# Nanobody substitutions at a helix-and-loop site on an adhesin

A lysine on a loop of the target adhesin marked one end of the binding site, where the starting nanobody's CDR2 met it with packing, a hydrogen bond and a salt bridge. All structures and outcomes below were computed, and no affinity was measured.

Target sequence: MKTGDAESGWVHVQNRHFSGKANASQFSISEAEAKAILSSPDVSKIPINNTRSSYNKVTGQTYTLYERVITLDKNIGVDKFNGKPTNTITILTDKHGNLVTATPGRIK

Starting nanobody: QLQLVESGGGLVQAGGSMRLSCAASRNFGIGTMGWHRQAPGKQRELVAKIFVGDTTYADSVKGRFTISRDNTKNTVYLQMNSLKVEDTAVYYCAARSQFTRETYWGQGTQVTVSS

In silico complex, binder last:
């Protein structure tokens, strides 16, 4: 697996969205809790909200990212665009369903 | 398919304690888990629920019941202290997936509190 293998995607989420820095939306739940949510096999059952084209510099190929949006019963992070709590996670996967990244809130 | 298996019910004297357990048959991510109960002739009511550390209790059990969860075992627990006769009911485990929005129910376990 390439850019979207499960550990690569999780490492990206960990480094960007558990950094404590305001340059990205930050999860307010624990890493263990976020990983449990994002590793659920039921993620693929959420309808695709949008698709995005991206480029893998290692393989030299363009590929499609599949965006899913889920609203949870609780605020789980802080949205970088307005600084407010959000109960929404946007999840990007590759065509095989491997996590590429996830962020609190929406992607513009 | 998600299956929920309750355990720990039975007969207890008023003022006593009992602990209920509910194990999910598979990892369904972190969803809401909790307990509902139904006394004879009454509608099923929420007793307690837990999601990512947030707990909610029915007013009638606050201070007496404690819900906890072990995500590594896909298991939720209900510690029931200072039991009263009016706590007599069938207790149902419930789990709600945050992804599918489906709610799954256990078969129920009887709790009987005698005076």
């Amino acid at each position: 697996m390439k850019t979207g293998d499960a550990e690569s995607g999780w490492v990206h989420v960990q480094n960007r969205h558990f950094s404590g820095k305001a340059n990205a939306s930050q999860f307010s739940i624990s890493e263990a809790e976020a990983k449990a949510i994002l590793s659920s096999p039921d993620v693929s059952k959420i309808p695709i909200n949008n698709t995005r084209s991206s480029y893998n510099k290692v393989t030299g190929q363009t590929y499609t990212l599949y965006e899913r949006v889920i609203t949870l019963d609780k605020n789980i992070g802080v949205d970088k665009f307005n600084g407010k709590p959000t109960n929404t996670i946007t999840i990007l996967t590759d065509k095989h369903g491997n996590l590429v990244t996830a962020t609190p809130g929406r992607i513009k | 398919q998600l299956q929920l298996v309750e355990s720990g019910g039975g007969l207890v004297q008023a003022g006593g304690s009992m602990r209920l357990s509910c194990a999910a048959s598979r990892n369904f991510g972190i969803g809401t888990m909790g307990w509902h109960r139904q006394a004879p002739g009454k509608q099923r009511e929420l007793v307690a629920k837990i999601f990512v550390g947030d707990t909610t209790y029915a007013d009638s059990v606050k201070g007496r019941f404690t819900i906890s969860r072990d995500n590594t075992k896909n298991t939720v627990y209900l510690q029931m202290n200072s039991l009263k006769v009016e706590d007599t009911a069938v207790y149902y485990c419930a789990a709600r997936s945050q992804f599918t929005r489906e709610t799954y129910w256990g078969q129920g376990t009887q709790v009987t509190v005698s005076s």

Numbering runs sequentially along each chain, without an antibody scheme. Each round altered the template, meaning the best binder so far.

## Round 1: p.Thr100Ser

The substitution p.Thr100Ser was predicted to make the nanobody bind far worse. Thr100, in CDR3, had only grazed target Asp42 and Lys45, and the serine variant could not be placed reliably. Such light contacts did not explain the cost of losing a methyl group. Threonine stayed.

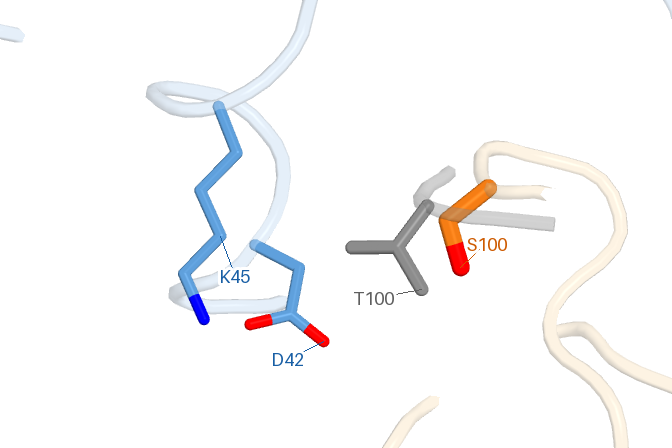
Binder p.Thr100Ser, overlaid on the template's pose, with the old side chain gray, the new one orange and target Asp42 and Lys45 blue. Each close-up shows one of several predicted models, with close polar atoms joined by dashes; the discussion ignores those that don't recur across predictions.

## Round 2: p.Ser97Asn

The computed verdict on p.Ser97Asn was worsened binding. Ser97 of CDR3 had lightly brushed target Asp42, and the variant's pose was uncertain. The larger amide may have lacked room, and serine was kept.

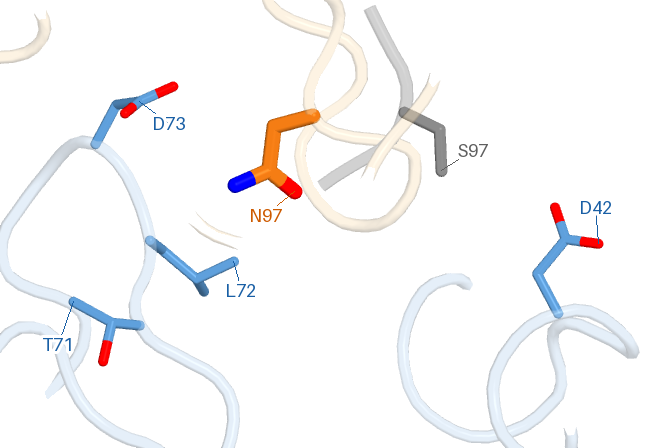
Binder p.Ser97Asn with target Asp42, Thr71, Leu72 and Asp73.

## Round 3: p.Phe51Lys

With p.Phe51Lys, modelled binding dropped sharply. Phe51 of CDR2 had rested against target Asp73 and Lys74, whereas the variant found no dependable pose. Replacing an aromatic surface with a positive charge beside target Lys74 was plausibly unfavorable. The template stood.

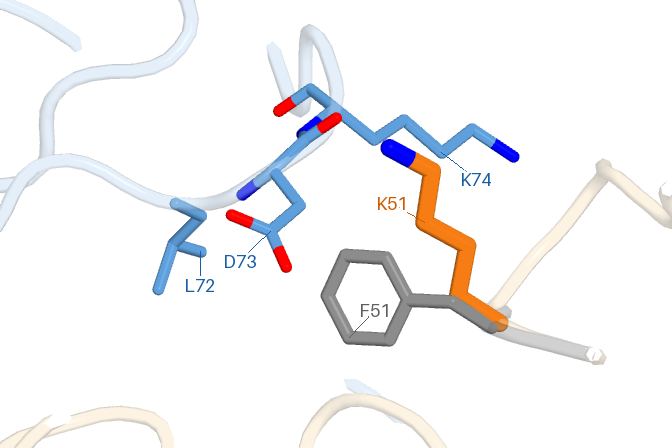
Binder p.Phe51Lys, overlaid on the template's pose, with target Leu72, Asp73 and Lys74.

## Round 4: p.Ile30Val

The nanobody carrying p.Ile30Val was predicted to bind about as well as the template. Ile30 of CDR1 had leaned on target Ile37, in a helix, and valine touched both that residue and Ala36. The smaller branched side chain apparently did equivalent work, and isoleucine remained.

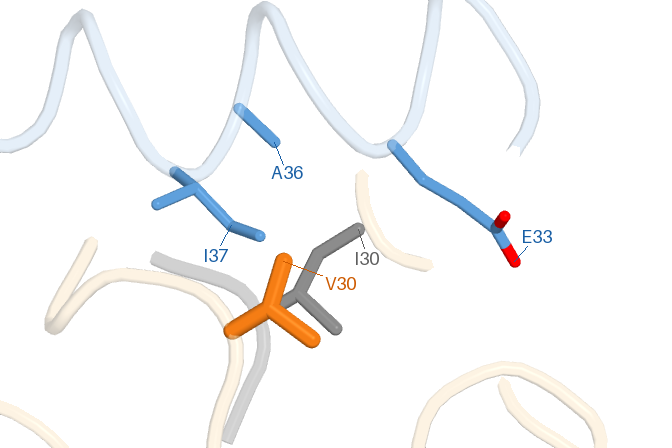
Binder p.Ile30Val with target Glu33, Ala36 and Ile37.

## Round 5: p.Gly31Phe

For p.Gly31Phe, the verdict was improved predicted binding, and the variant became the template. Gly31 of CDR1 had made no lasting target contact, and phenylalanine only skimmed target Asp42. Target Ser40 exchanged its contact with binder Phe99 for one with Ile30, while binder Phe51 left target Asp73. The ring may have helped indirectly, by settling the loops.

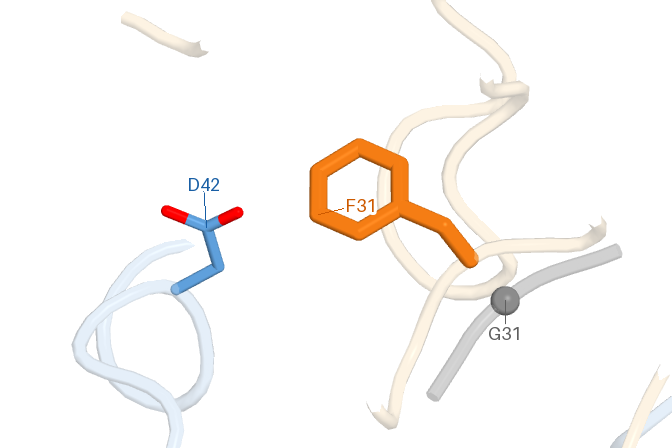
Binder p.Gly31Phe with target Asp42.

## Round 6: p.Val52Lys

When p.Val52Lys was tried, modelled binding fell steeply. Val52 of CDR2 had nestled among target Ile29, Glu33 and Lys74, with a backbone hydrogen bond to the last. The variant could not be positioned with confidence and was dropped. A long, charged side chain probably suited this partly nonpolar niche poorly.

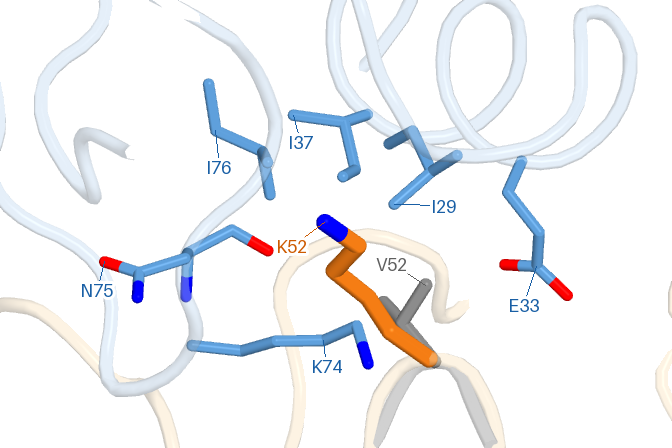
Binder p.Val52Lys, overlaid on the template's pose, with target Ile29, Glu33, Ile37 and Lys74.

## Round 7: p.Asn27Leu + p.Gln98Ile

Together, p.Asn27Leu + p.Gln98Ile made predicted binding far worse. Asn27 of CDR1 had hydrogen-bonded to target Ser39 and the Ala36 backbone, but leucine held no stable contact. Gln98 of CDR3 had hydrogen-bonded to the backbone and side chain of target Asp73, while isoleucine lay against target Ile37, Ile70 and Leu72. The new packing seemingly failed to repay the lost hydrogen bonds, though neither substitution was isolated. Both were discarded.

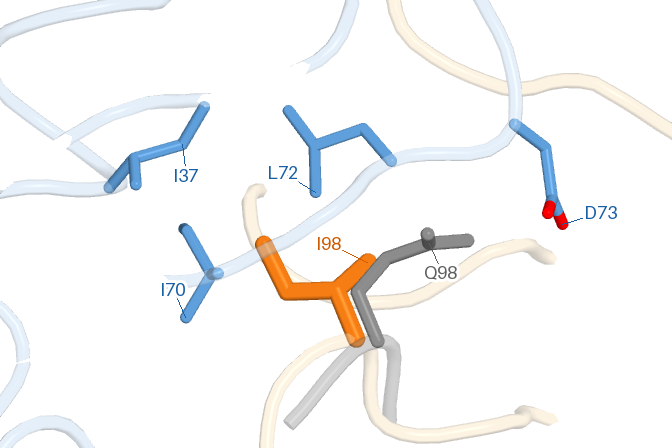
Binder p.Gln98Ile with target Ile37, Ile70, Leu72 and Asp73.

## Round 8: p.Gln98Tyr

The computed verdict on p.Gln98Tyr was greatly worsened binding. Glutamine had fitted against target Leu72 and Asp73, but tyrosine yielded no trustworthy pose. A rigid ring may have been too bulky to replace the flexible amide, so glutamine stayed.

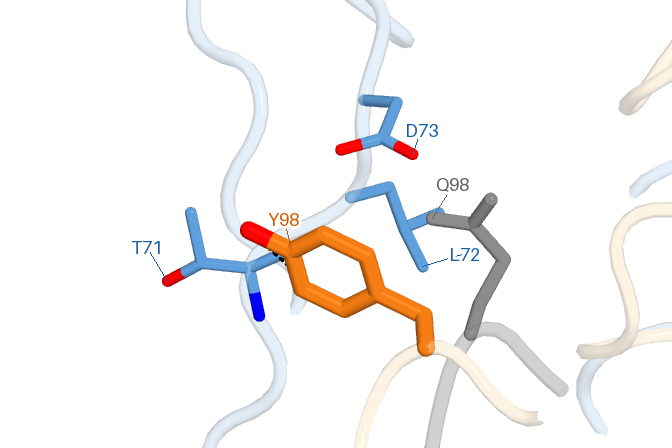
Binder p.Gln98Tyr with target Thr71, Leu72 and Asp73.

## Round 9: p.Phe99Ser + p.Arg101Glu

With p.Phe99Ser + p.Arg101Glu in CDR3, modelled binding dropped. Phe99 had covered target Asp42, Val43, Ile46 and Ile70, of which serine reached only Ile46. Arg101 had formed a salt bridge with target Asp73, whereas the like-charged glutamate made no persistent contact. Either loss could have been responsible, and neither substitution was kept.

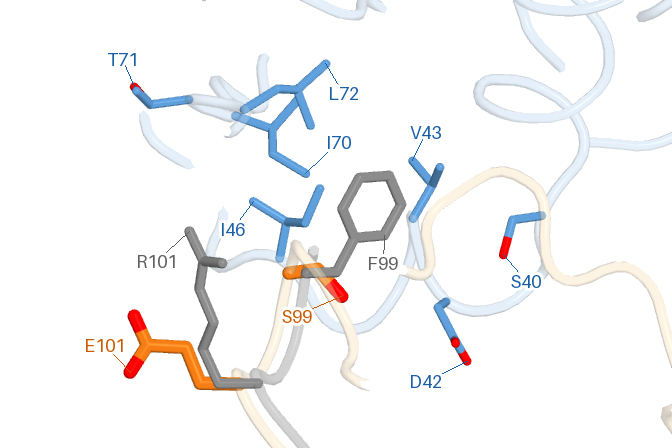
Binder p.Phe99Ser + p.Arg101Glu with target residues including Asp42, Val43, Ile46 and Ile70.

## Round 10: p.Ile30Leu

The substitution p.Ile30Leu was predicted to make the nanobody bind better, and it was carried forward. Isoleucine had touched target Ile37 and Ser40, and leucine extended this to Asp42 and Val43. Binder framework residue Asn71 also gained contact with target Ala36. Since valine had changed little, branching farther from the backbone probably gave a closer fit along this surface.

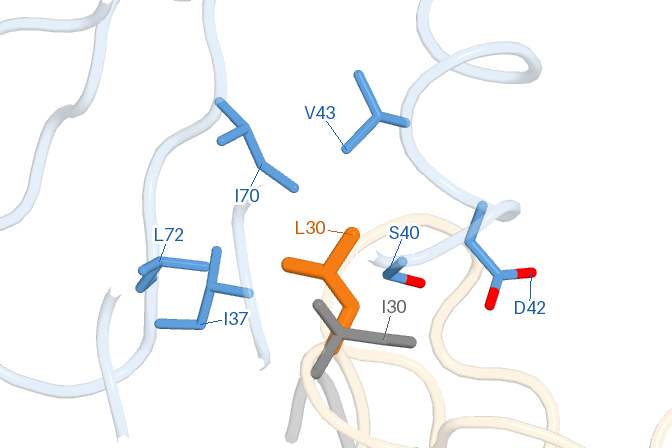
Binder p.Ile30Leu with target residues including Ile37, Ser40, Asp42 and Val43.

## Round 11: p.Val52Leu + p.Phe99Leu

For p.Val52Leu + p.Phe99Leu, the verdict was roughly steady predicted binding. Leu52 preserved valine's contacts and added target Ile37. Phe99 had by now lain against target Lys45, Ile46 and Pro47, while Leu99 met Asp42, Ile46 and Ile70. Binder Phe51 regained target Asp73, but binder Leu30 and Phe31 lost target Val43 and Asp42, respectively. Gains and losses may have cancelled, and the template was unchanged.

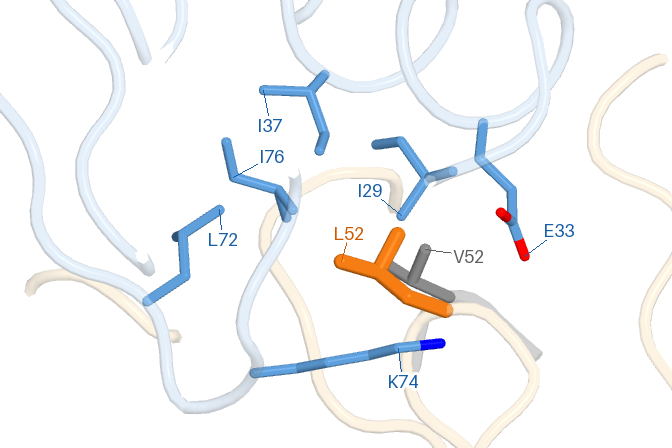
Binder p.Val52Leu with target residues including Ile29, Glu33, Ile37 and Lys74.

## Round 12: p.Asp54Gly

When p.Asp54Gly was tried, modelled binding declined. Asp54 of CDR2 had lain against target Lys74 in a salt bridge. Glycine offered no steady contact, and binder Phe31 also parted from target Asp42. Loss of the charge pair was the likeliest cause, and aspartate was retained.

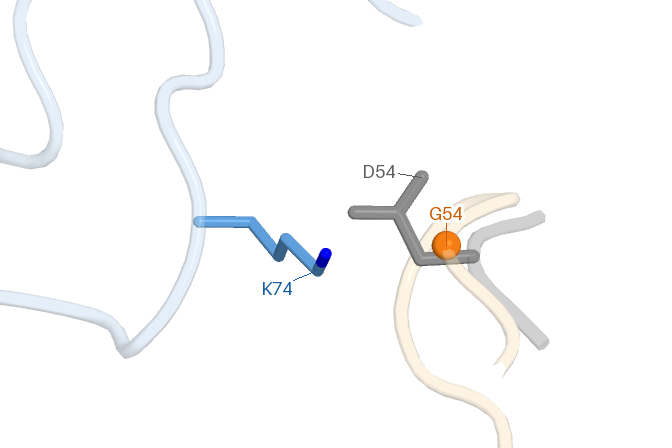
Binder p.Asp54Gly with target Lys74.

## Round 13: p.Gly29Leu

The nanobody carrying p.Gly29Leu was predicted to bind far worse. Gly29 of CDR1 had scarcely met target Ala36 and Ile37. Leucine pressed on Ala36, but binder Asn27 lost its hydrogen bonds to target Ala36 and Ser39 and its contact with Ser40. The added bulk probably displaced the loop, and glycine stayed.

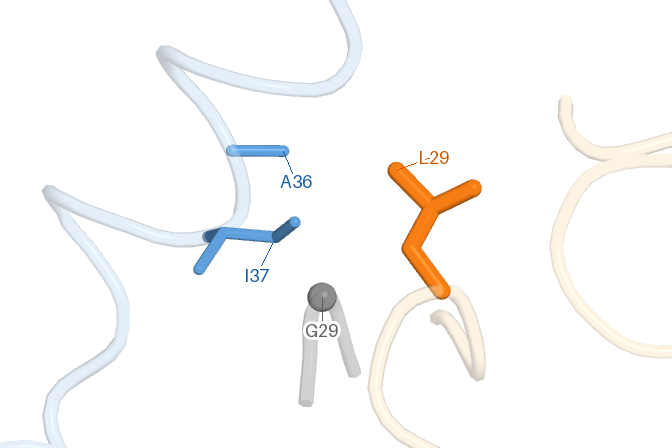
Binder p.Gly29Leu with target Ala36 and Ile37.

## Round 14: p.Arg26Tyr + p.Phe99Ile

The computed verdict on p.Arg26Tyr + p.Phe99Ile was improved binding, and both entered the template. Arg26 of CDR1 had formed a salt bridge with target Asp42 but sat near the like charge of target Lys45. Tyrosine kept the contact with target Pro41 and both touched and hydrogen-bonded to Asp42. Ile99 retained target Lys45 and Ile46, trading Pro47 for Asp42 and Ile70. Relieved repulsion, better packing or both may have contributed.

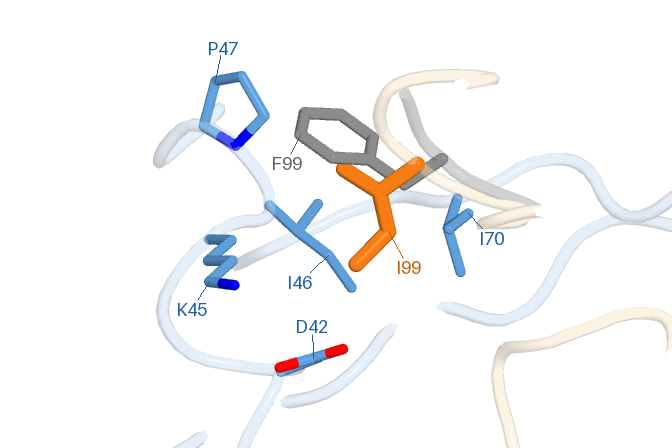
Binder p.Phe99Ile with target Asp42, Lys45, Ile46, Pro47 and Ile70.

## Round 15: p.Gln98Tyr

With p.Gln98Tyr on the updated template, modelled binding dropped. Tyrosine reproduced glutamine's packing against target Leu72 and Asp73 and its hydrogen bonds to the latter. However, binder Arg101 lost its salt bridge, and binder Phe51 and Ile99 lost target Lys74 and Ile70, respectively. The ring seemed to fit only at its neighbors' expense and was again rejected.

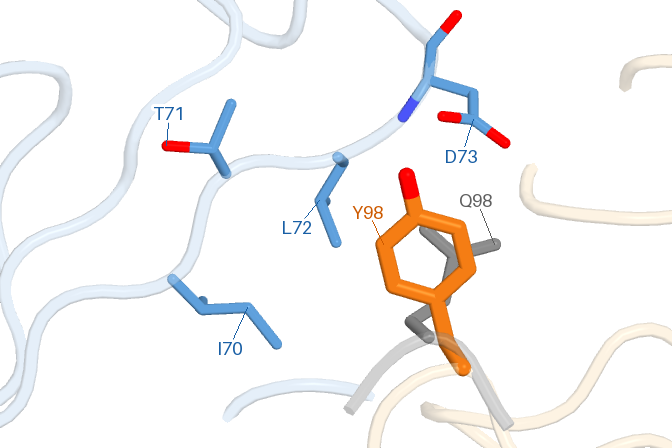
Binder p.Gln98Tyr with target Ile70, Thr71, Leu72 and Asp73.

## Round 16: p.Phe31Tyr + p.Thr32His

The CDR1 pair p.Phe31Tyr + p.Thr32His made no clear difference to predicted binding. Tyr31 added a hydrogen bond to the existing contact with target Asp42. His32 packed against and hydrogen-bonded to target Asp73, which threonine had hardly reached. Binder Phe51 gained target Asp73, while binder Ile99 lost target Ile70. The new bonds may merely have replaced bonds to water, and the pair was not adopted.

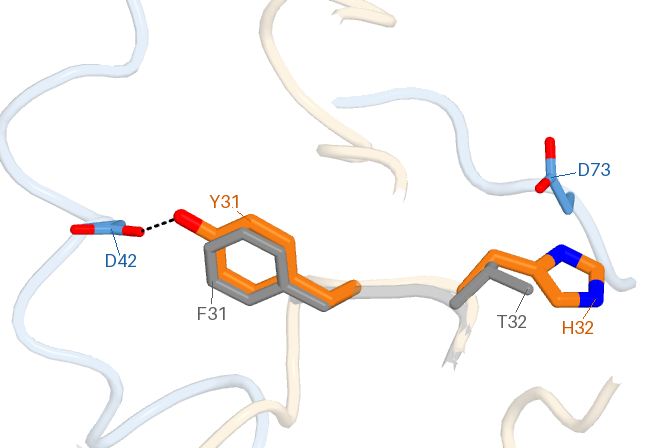
Binder p.Phe31Tyr + p.Thr32His with target Asp42 and Asp73.

## Final design: p.Arg26Tyr + p.Ile30Leu + p.Gly31Phe + p.Phe99Ile

The template from round 14 was the best overall. Its predicted binding was far better than that of the start, and its interface was modelled with confidence.

Final nanobody: QLQLVESGGGLVQAGGSMRLSCAASYNFGLFTMGWHRQAPGKQRELVAKIFVGDTTYADSVKGRFTISRDNTKNTVYLQMNSLKVEDTAVYYCAARSQITRETYWGQGTQVTVSS

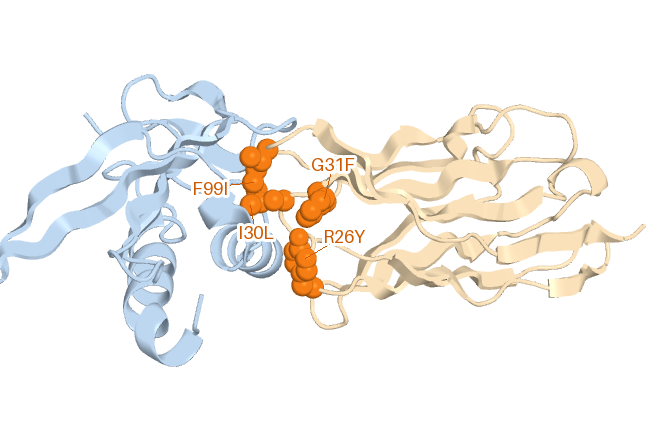
The whole final complex, with the target pale blue, the binder pale orange and side chains differing from the start as orange spheres.

In the binder's CDR1, the predictions favored leucine at 30 against target Ile37 to Val43, an aromatic ring at 31, and glycine at 29, which apparently let Asn27 make its hydrogen bonds. Binder Tyr26 and Ile99 were favored as a pair around target Asp42, with the nonpolar side chain at 99 reaching target Ile46 and Ile70.

At the target's Asp73 and Lys74 loop, they favored complementary charges from binder Arg101 and Asp54, the slender amide of Gln98, and nonpolar side chains at 51 and 52. Binder framework residues Arg69 and Asn71 added polar contacts to target Glu33 but were never varied.

The predictions disfavored lysine at binder position 51 or 52, added bulk at 29, 97 or 98, and trimming Asp54 or Thr100. Extra contacts alone did not ensure better predicted binding, particularly when neighboring residues lost their own.